Nanobody mutations at the interface with a bacterial plasmid stabilization protein

The nanobody covered a largely helical surface of its target, a bacterial plasmid stabilization protein, along with the edge of a neighboring strand. The structures were computed, and every change in binding described here was predicted rather than measured.

Target sequence: MGKYKIEFSKPAVKDYMKLPKDYKVLVDLALLKLSEGLPVDIKPLRGEKDIYRLRVGRYRILFLIIEDTLVITKIGPRGDVYK

Starting nanobody: QVQLVESGGGSVQAGGSLRLSCAASGVTSIIRLMGWFRQAPGKQREFVAAISYEGGYSYYADSVKGRFTITRDNAKNTMYLQMDSLKPEDTAVYYCNAFLLTSSGRLESYWGQGTQVTVSS

Numbering runs sequentially along each chain, without an antibody scheme. Mutated residues always belong to the binder, and the residues they touch to the target.

1. The starting design received lysine in place of Tyr57, isoleucine in place of Leu101 and phenylalanine in place of Leu107. Tyr57, in CDR2, had rested against target Lys21, Asp22 and Val25. In CDR3, Leu101 had grazed Phe8 and Tyr16, while Leu107 had touched Ile6, Phe8 and Leu31 and made a backbone hydrogen bond to Ile6. The variant ranked lower. Phe107 additionally reached Tyr16, but Lys57 only brushed Asp22, so lost tyrosine packing may have outweighed that addition.

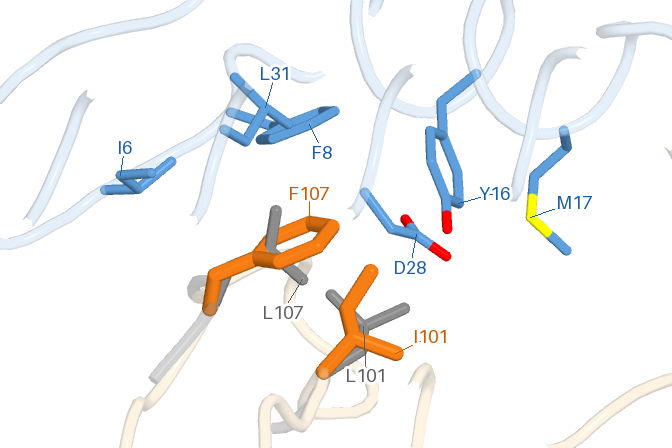
Phenylalanine in place of Leu107 and isoleucine in place of Leu101 near target Ile6, Phe8 and Tyr16, with old side chains gray, new ones orange and target residues blue. These views use one predicted model apiece and draw its polar contacts as dashes; the text goes by what most predictions agree on, which may be fewer bonds.

2. This trial put arginine in place of Tyr57, phenylalanine in place of Gly105 and isoleucine in place of Leu107. Gly105 had skimmed the target strand from Ile6 to Phe8, and the others had the contacts just described. Predicted binding was about the same, and the starting design stayed. Arg57 formed a salt bridge with Asp22, Ile107 kept leucine's contacts, and Phe105 bonded to the Phe8 backbone and touched Phe8, Val13 and Met17. These additions perhaps just offset losing the tyrosine.

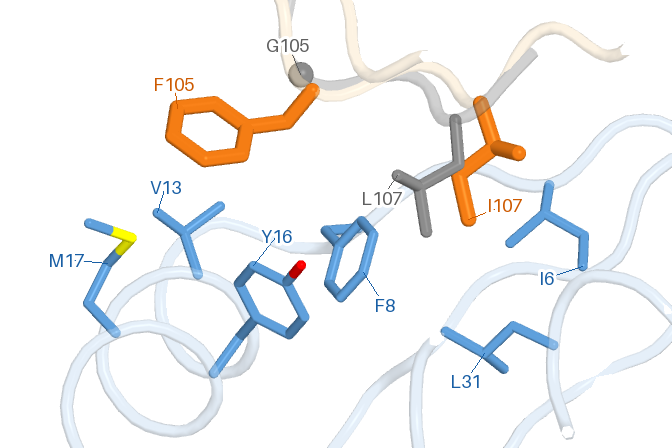
Isoleucine in place of Leu107 and phenylalanine in place of Gly105, with target Ile6, Phe8, Val13 and Met17.

3. The only mutation was tryptophan in place of Tyr53, a CDR2 residue without lasting target contact. It was expected to enhance affinity and was carried forward. Trp53 made no stable contact either, so the contacts did not explain the gain.

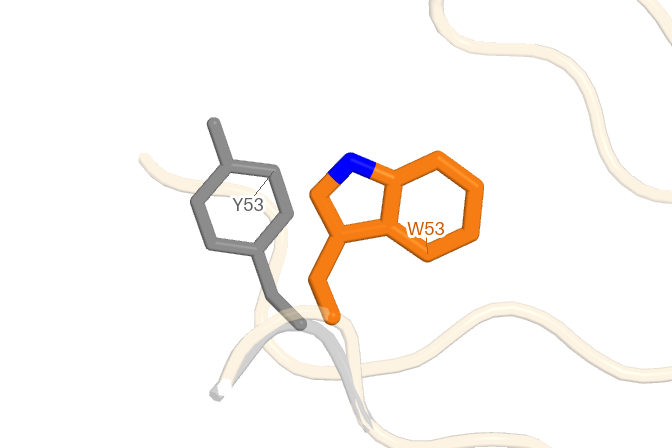
Tryptophan in place of Tyr53, with no target residue close enough to draw.

4. Serine in place of Tyr57 came with valine in place of Leu100, phenylalanine in place of Leu101 and arginine in place of Leu107. In the best design so far, Tyr57 touched target Lys21, Leu100 had no steady partner, Leu101 grazed Met17, and Leu107 lay against Ile6 and Phe8. The result was a predicted loss. Arg107 gained a salt bridge with Asp28, but the other new residues held no steady contact, and binder Arg32 stopped packing against Tyr16. The charge pair may not have repaid the lost packing.

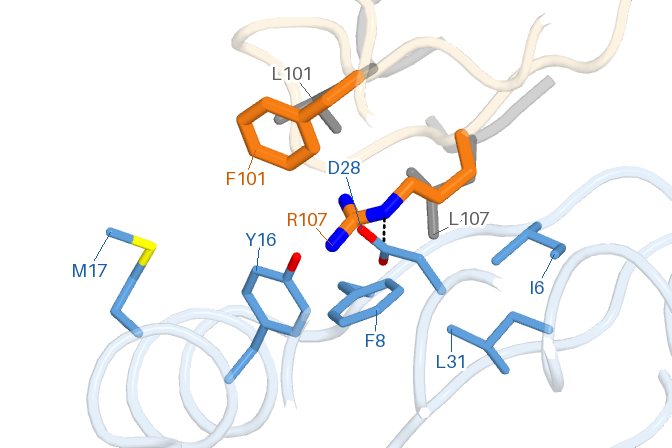
Arginine in place of Leu107 and phenylalanine in place of Leu101, with target Ile6, Phe8 and Asp28.

5. This variant had arginine in place of both Leu33 and Asn97, and tyrosine in place of Leu107. Leu33, in CDR1, had touched target Asp28 and Leu29, Asn97 had met Leu32, and Leu107 had lain along the strand. It ranked far lower. The complex could not be modelled reliably, leaving new contacts unknown. Long, charged side chains plausibly suited the leucine-rich helix poorly.

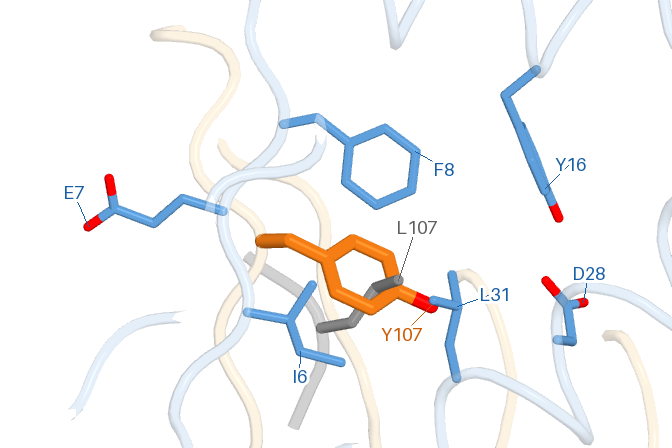
Tyrosine in place of Leu107, with target Ile6, Phe8, Asp28 and Leu31.

6. Threonine went in place of Ser109, a CDR3 residue hydrogen-bonded to target Glu36. This was predicted to diminish binding. Thr109 kept the bond and added contact with Leu32, while binder Gly105 gained a backbone bond to Phe8. Nothing in these contacts accounted for the loss.

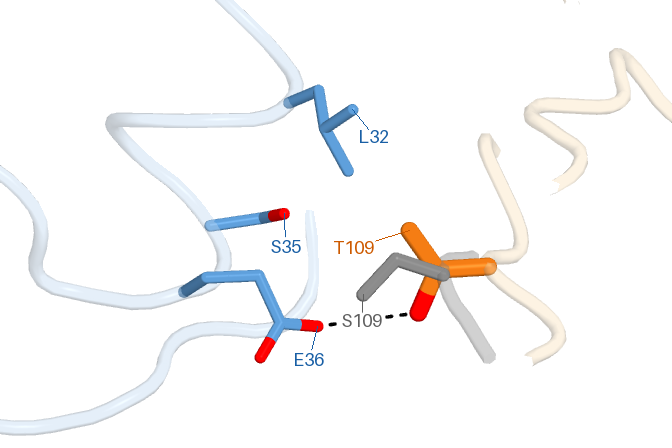
Threonine in place of Ser109, with target Leu32, Ser35 and Glu36.

7. The mutations were serine in place of Tyr57, histidine in place of Phe99, alanine in place of Gly105 and tyrosine in place of Glu108. Phe99 had covered target Asp28, Leu31 and Leu32, Tyr57 had touched Lys21, Gly105 had skimmed the strand, and Glu108 had no steady partner. A large predicted loss followed. His99 lost Asp28, Ser57 only grazed the target, and Tyr108 found no partner, although Ala105 bonded to the Phe8 backbone. A smaller, more polar ring over the leucines was a plausible cost, but it was not tested alone.

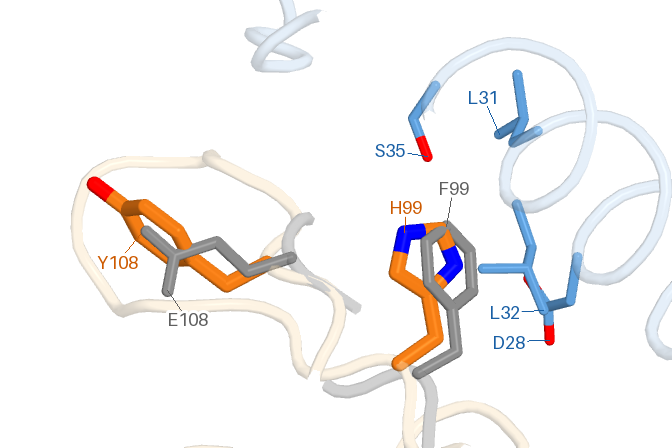
Histidine in place of Phe99 and tyrosine in place of Glu108, with target Asp28, Leu31, Leu32 and Ser35.

8. Alanine was tried in place of Ser103, a CDR3 residue with no lasting target contact. The ranking was essentially unchanged, and the mutation was not kept. Ala103 also stayed clear of the target, suggesting that the hydroxyl mattered little.

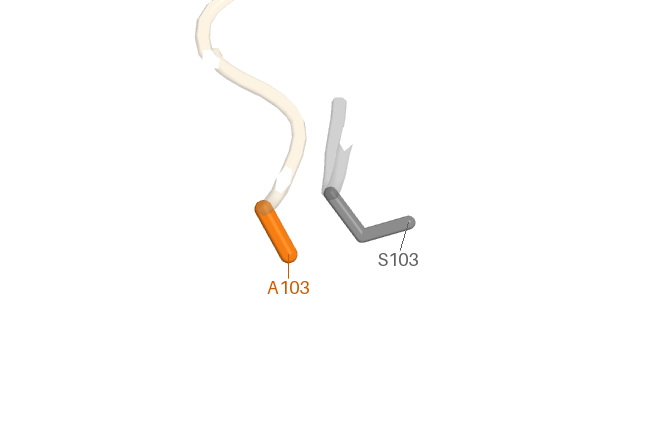
Alanine in place of Ser103, with no target residue near enough to show.

9. Tyrosine alone went in place of Leu107, which had lain against target Ile6 and Phe8. The mutation was expected to reduce affinity. Tyr107 preserved those contacts and the backbone bond, and added a hydrogen bond to Asp28. Taking a hydroxyl out of water into this mostly nonpolar site may have cost more than the bond returned.

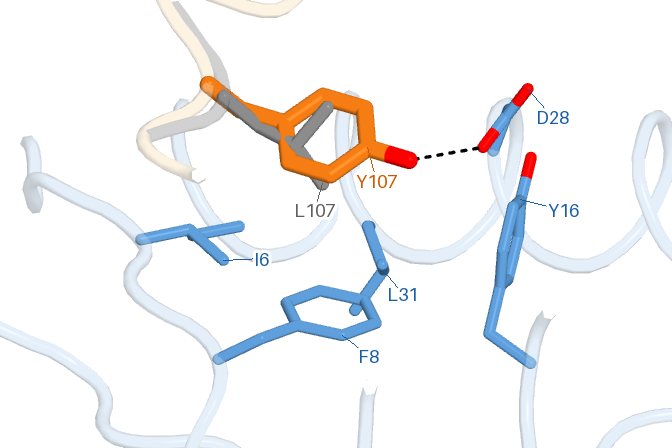
Tyrosine in place of Leu107, with target Ile6, Phe8, Tyr16 and Asp28.

10. This trial combined valine in place of Leu100, phenylalanine in place of Leu101, and alanine in place of both Gly105 and Leu107. Leu100 had lacked a steady partner, Leu101 had brushed target Met17, and the other two had lain along the strand. The variant ranked higher and became the best design so far. Phe101 settled against Phe8 and Tyr16, and Ala105 bonded to the Phe8 backbone. Ala107 kept only its backbone bond to Ile6, a residue that binder Phe99 now reached. Since Phe101 had made no steady contact alongside Arg107 in trial 4, the smaller alanine may have made room for the rings.

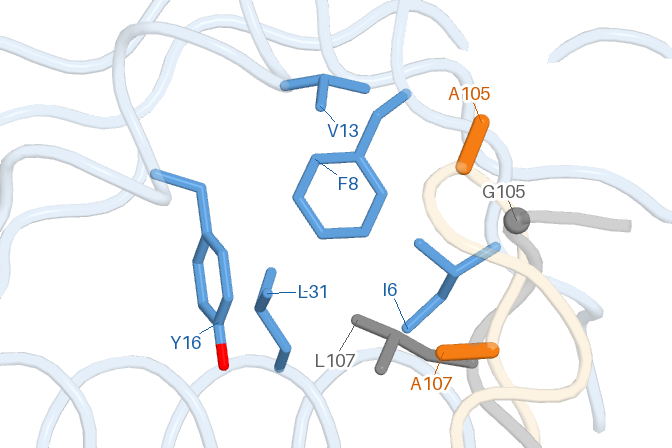
Alanine in place of both Leu107 and Gly105, with target Ile6, Phe8, Val13 and Tyr16.

11. Glycine in place of Tyr59 accompanied phenylalanine in place of Ala105 and tyrosine in place of Ala107. Tyr59, in CDR2, had covered target Val25 and Leu26, and the alanines had made backbone bonds to the strand. The set was predicted to diminish binding sharply. Phe105 reached Val13, and Tyr107 packed broadly and bonded to Asp28, but Gly59 lost touch with the target and binder Ser109 lost its bond to Glu36. Uncovering the helix probably hurt, and Tyr107 had already been unfavorable alone.

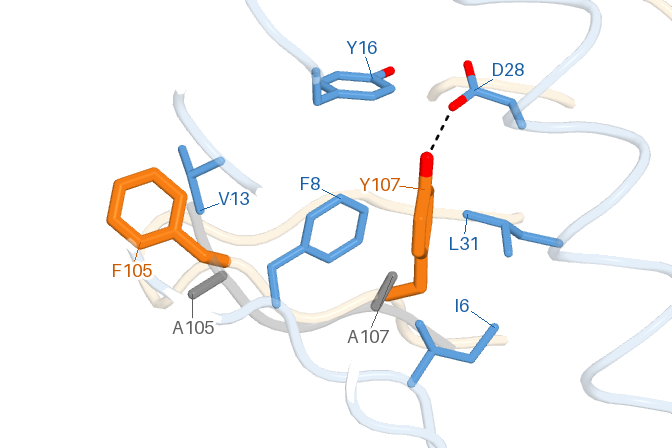
Tyrosine in place of Ala107 and phenylalanine in place of Ala105, with target Ile6, Phe8, Val13 and Asp28.

12. The variant carried phenylalanine in place of Ser52, tyrosine in place of Asn97, leucine in place of Ser104 and histidine in place of Ser109. The old residues had, respectively, touched target Val25, touched Leu32, grazed Val13 and bonded to Glu36. The predicted loss was large. No dependable binding arrangement emerged. Every replacement was bulkier, so crowding was a possible cause.

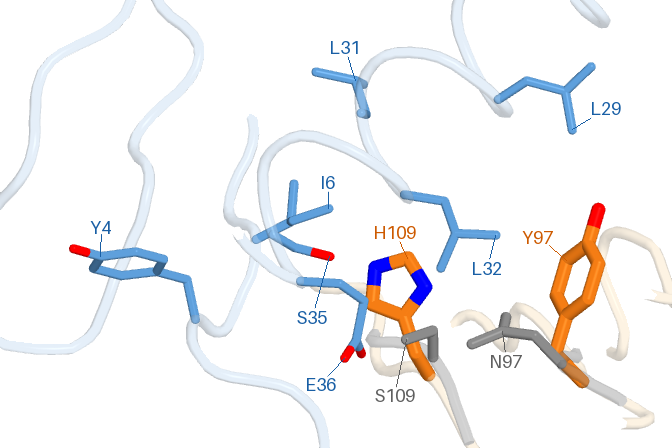
Histidine in place of Ser109 and tyrosine in place of Asn97, with target Leu29, Leu32, Ser35 and Glu36.

13. Leucine went in place of both Asn97 and Glu108, methionine in place of Phe101 and asparagine in place of Ser104. Asn97 had met target Leu32, Phe101 had rested on Phe8 and Tyr16, and Ser104 and Glu108 had brushed Val13 and Lys5, respectively. This combination ranked lower. Leu97 and Met101 kept the same partners, while Asn104 and Leu108 had none. Flexible methionine may have matched the aromatic patch less well than a ring, though its effect was not isolated.

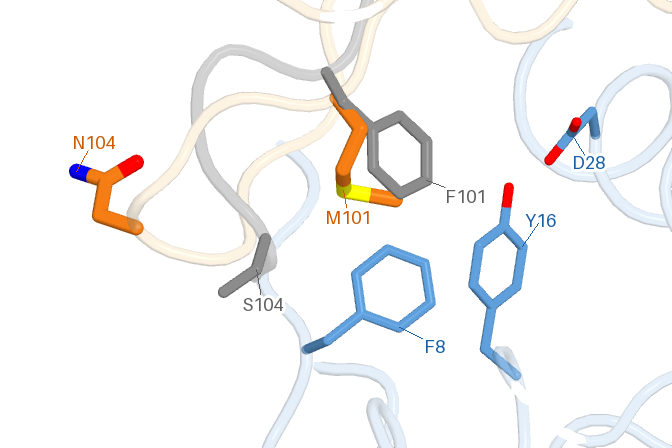
Methionine in place of Phe101 and asparagine in place of Ser104, with target Phe8, Tyr16 and Asp28.

14. Leucine was put in place of Gly55, a CDR2 residue without stable target contact. Predicted affinity held about level, so the best design so far stood. Leu55 leaned on Lys21, but binder Tyr57 lost contact with Val25, perhaps an even trade.

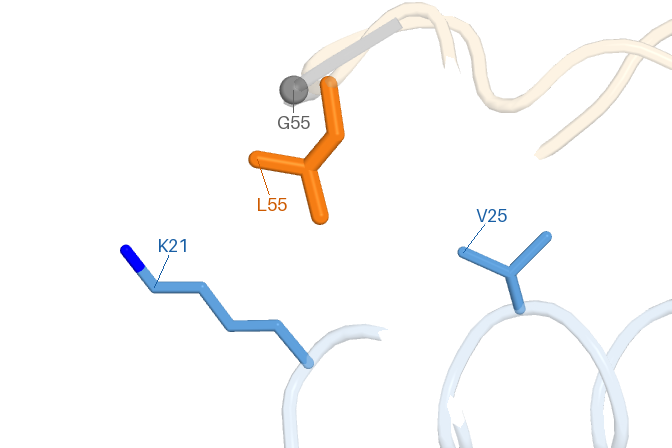
Leucine in place of Gly55, with target Lys21 and Val25.

15. Leucine in place of Gly55 was joined by phenylalanine in place of Ala107 and asparagine in place of Ser109. Gly55 had no steady partner, Ala107 had bonded to the backbone of target Ile6, and Ser109 had bonded to Glu36. Together they were predicted to boost binding, and all were kept. Phe107 retained the backbone bond and nestled among Ile6, Phe8, Tyr16 and Leu31. Asn109 bonded to Ser35, and Leu55 met Lys21. Leu55 had been neutral alone, so the filled nonpolar site or the new hydrogen bond probably contributed, but their effects could not be separated.

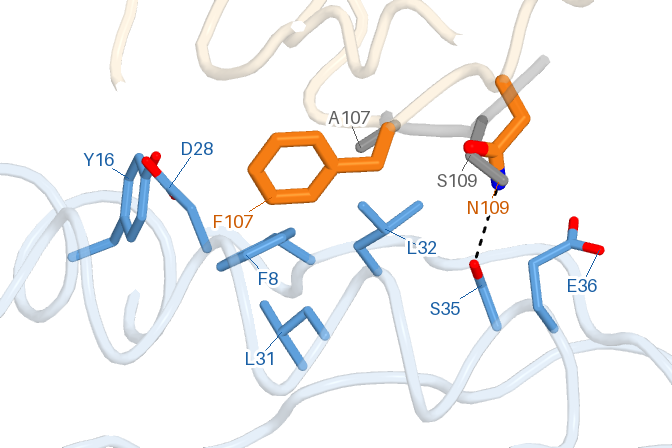
Phenylalanine in place of Ala107 and asparagine in place of Ser109, with target Phe8, Tyr16, Leu31 and Ser35.

16. Glycine went back in place of Ala105, which had bonded to the backbone of target Phe8. The ranking stayed about the same, and alanine remained. Gly105 made the same bond, suggesting that the methyl group added little.

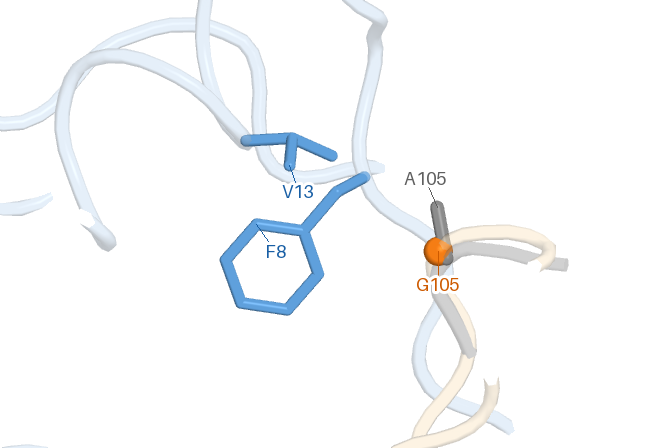
Glycine in place of Ala105, with target Phe8 and Val13.

The best design overall came from trial 15 and ranked far higher than the start. It carried Trp53, Leu55, Val100, Phe101, Ala105, Phe107 and Asn109.

Final nanobody: QVQLVESGGGSVQAGGSLRLSCAASGVTSIIRLMGWFRQAPGKQREFVAAISWELGYSYYADSVKGRFTITRDNAKNTMYLQMDSLKPEDTAVYYCNAFVFTSSARFENYWGQGTQVTVSS

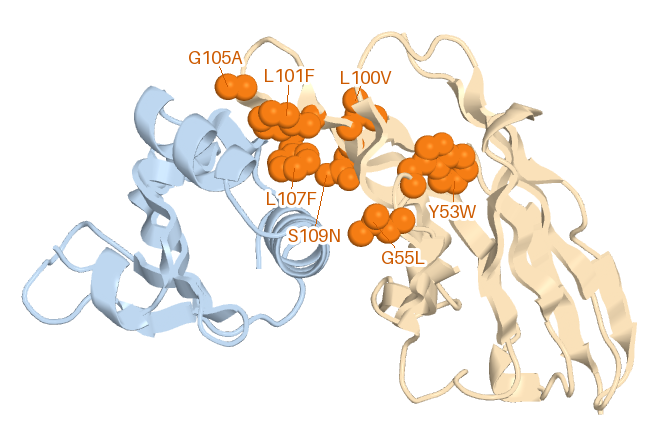
The whole final complex, with the target pale blue, the binder pale orange and side chains that differ from the start as orange spheres.

The predictions favored a CDR3 that paired its backbone with the target strand through positions 105 and 107, with phenylalanines at 99, 101 and 107 covering target Ile6, Phe8, Tyr16, Leu31 and Leu32. Context mattered, since Phe101 and Phe107 each also appeared in a lower-ranking variant. Glycine or alanine sufficed at 105, and tryptophan was favored at 53 for no evident reason.

Along the helix, the favored design kept binder Leu33, Tyr59 and framework Phe37 and Phe47 against the target's leucines. Polar pairs completed the interface: binder Arg32, Glu54 and Arg106 formed salt bridges with target Asp28, Lys21 and Glu7, while binder Tyr57 and Asn109 hydrogen-bonded to target Asp22 and Ser35.

The predictions disfavored tyrosine at 107 and threonine at 109 as single mutations, even though both added contacts. With less certainty about individual positions, they also argued against combinations that removed the ring at 59, made 99 more polar, put arginine at 33 and 97, or placed bulky rings at 52, 97 and 109.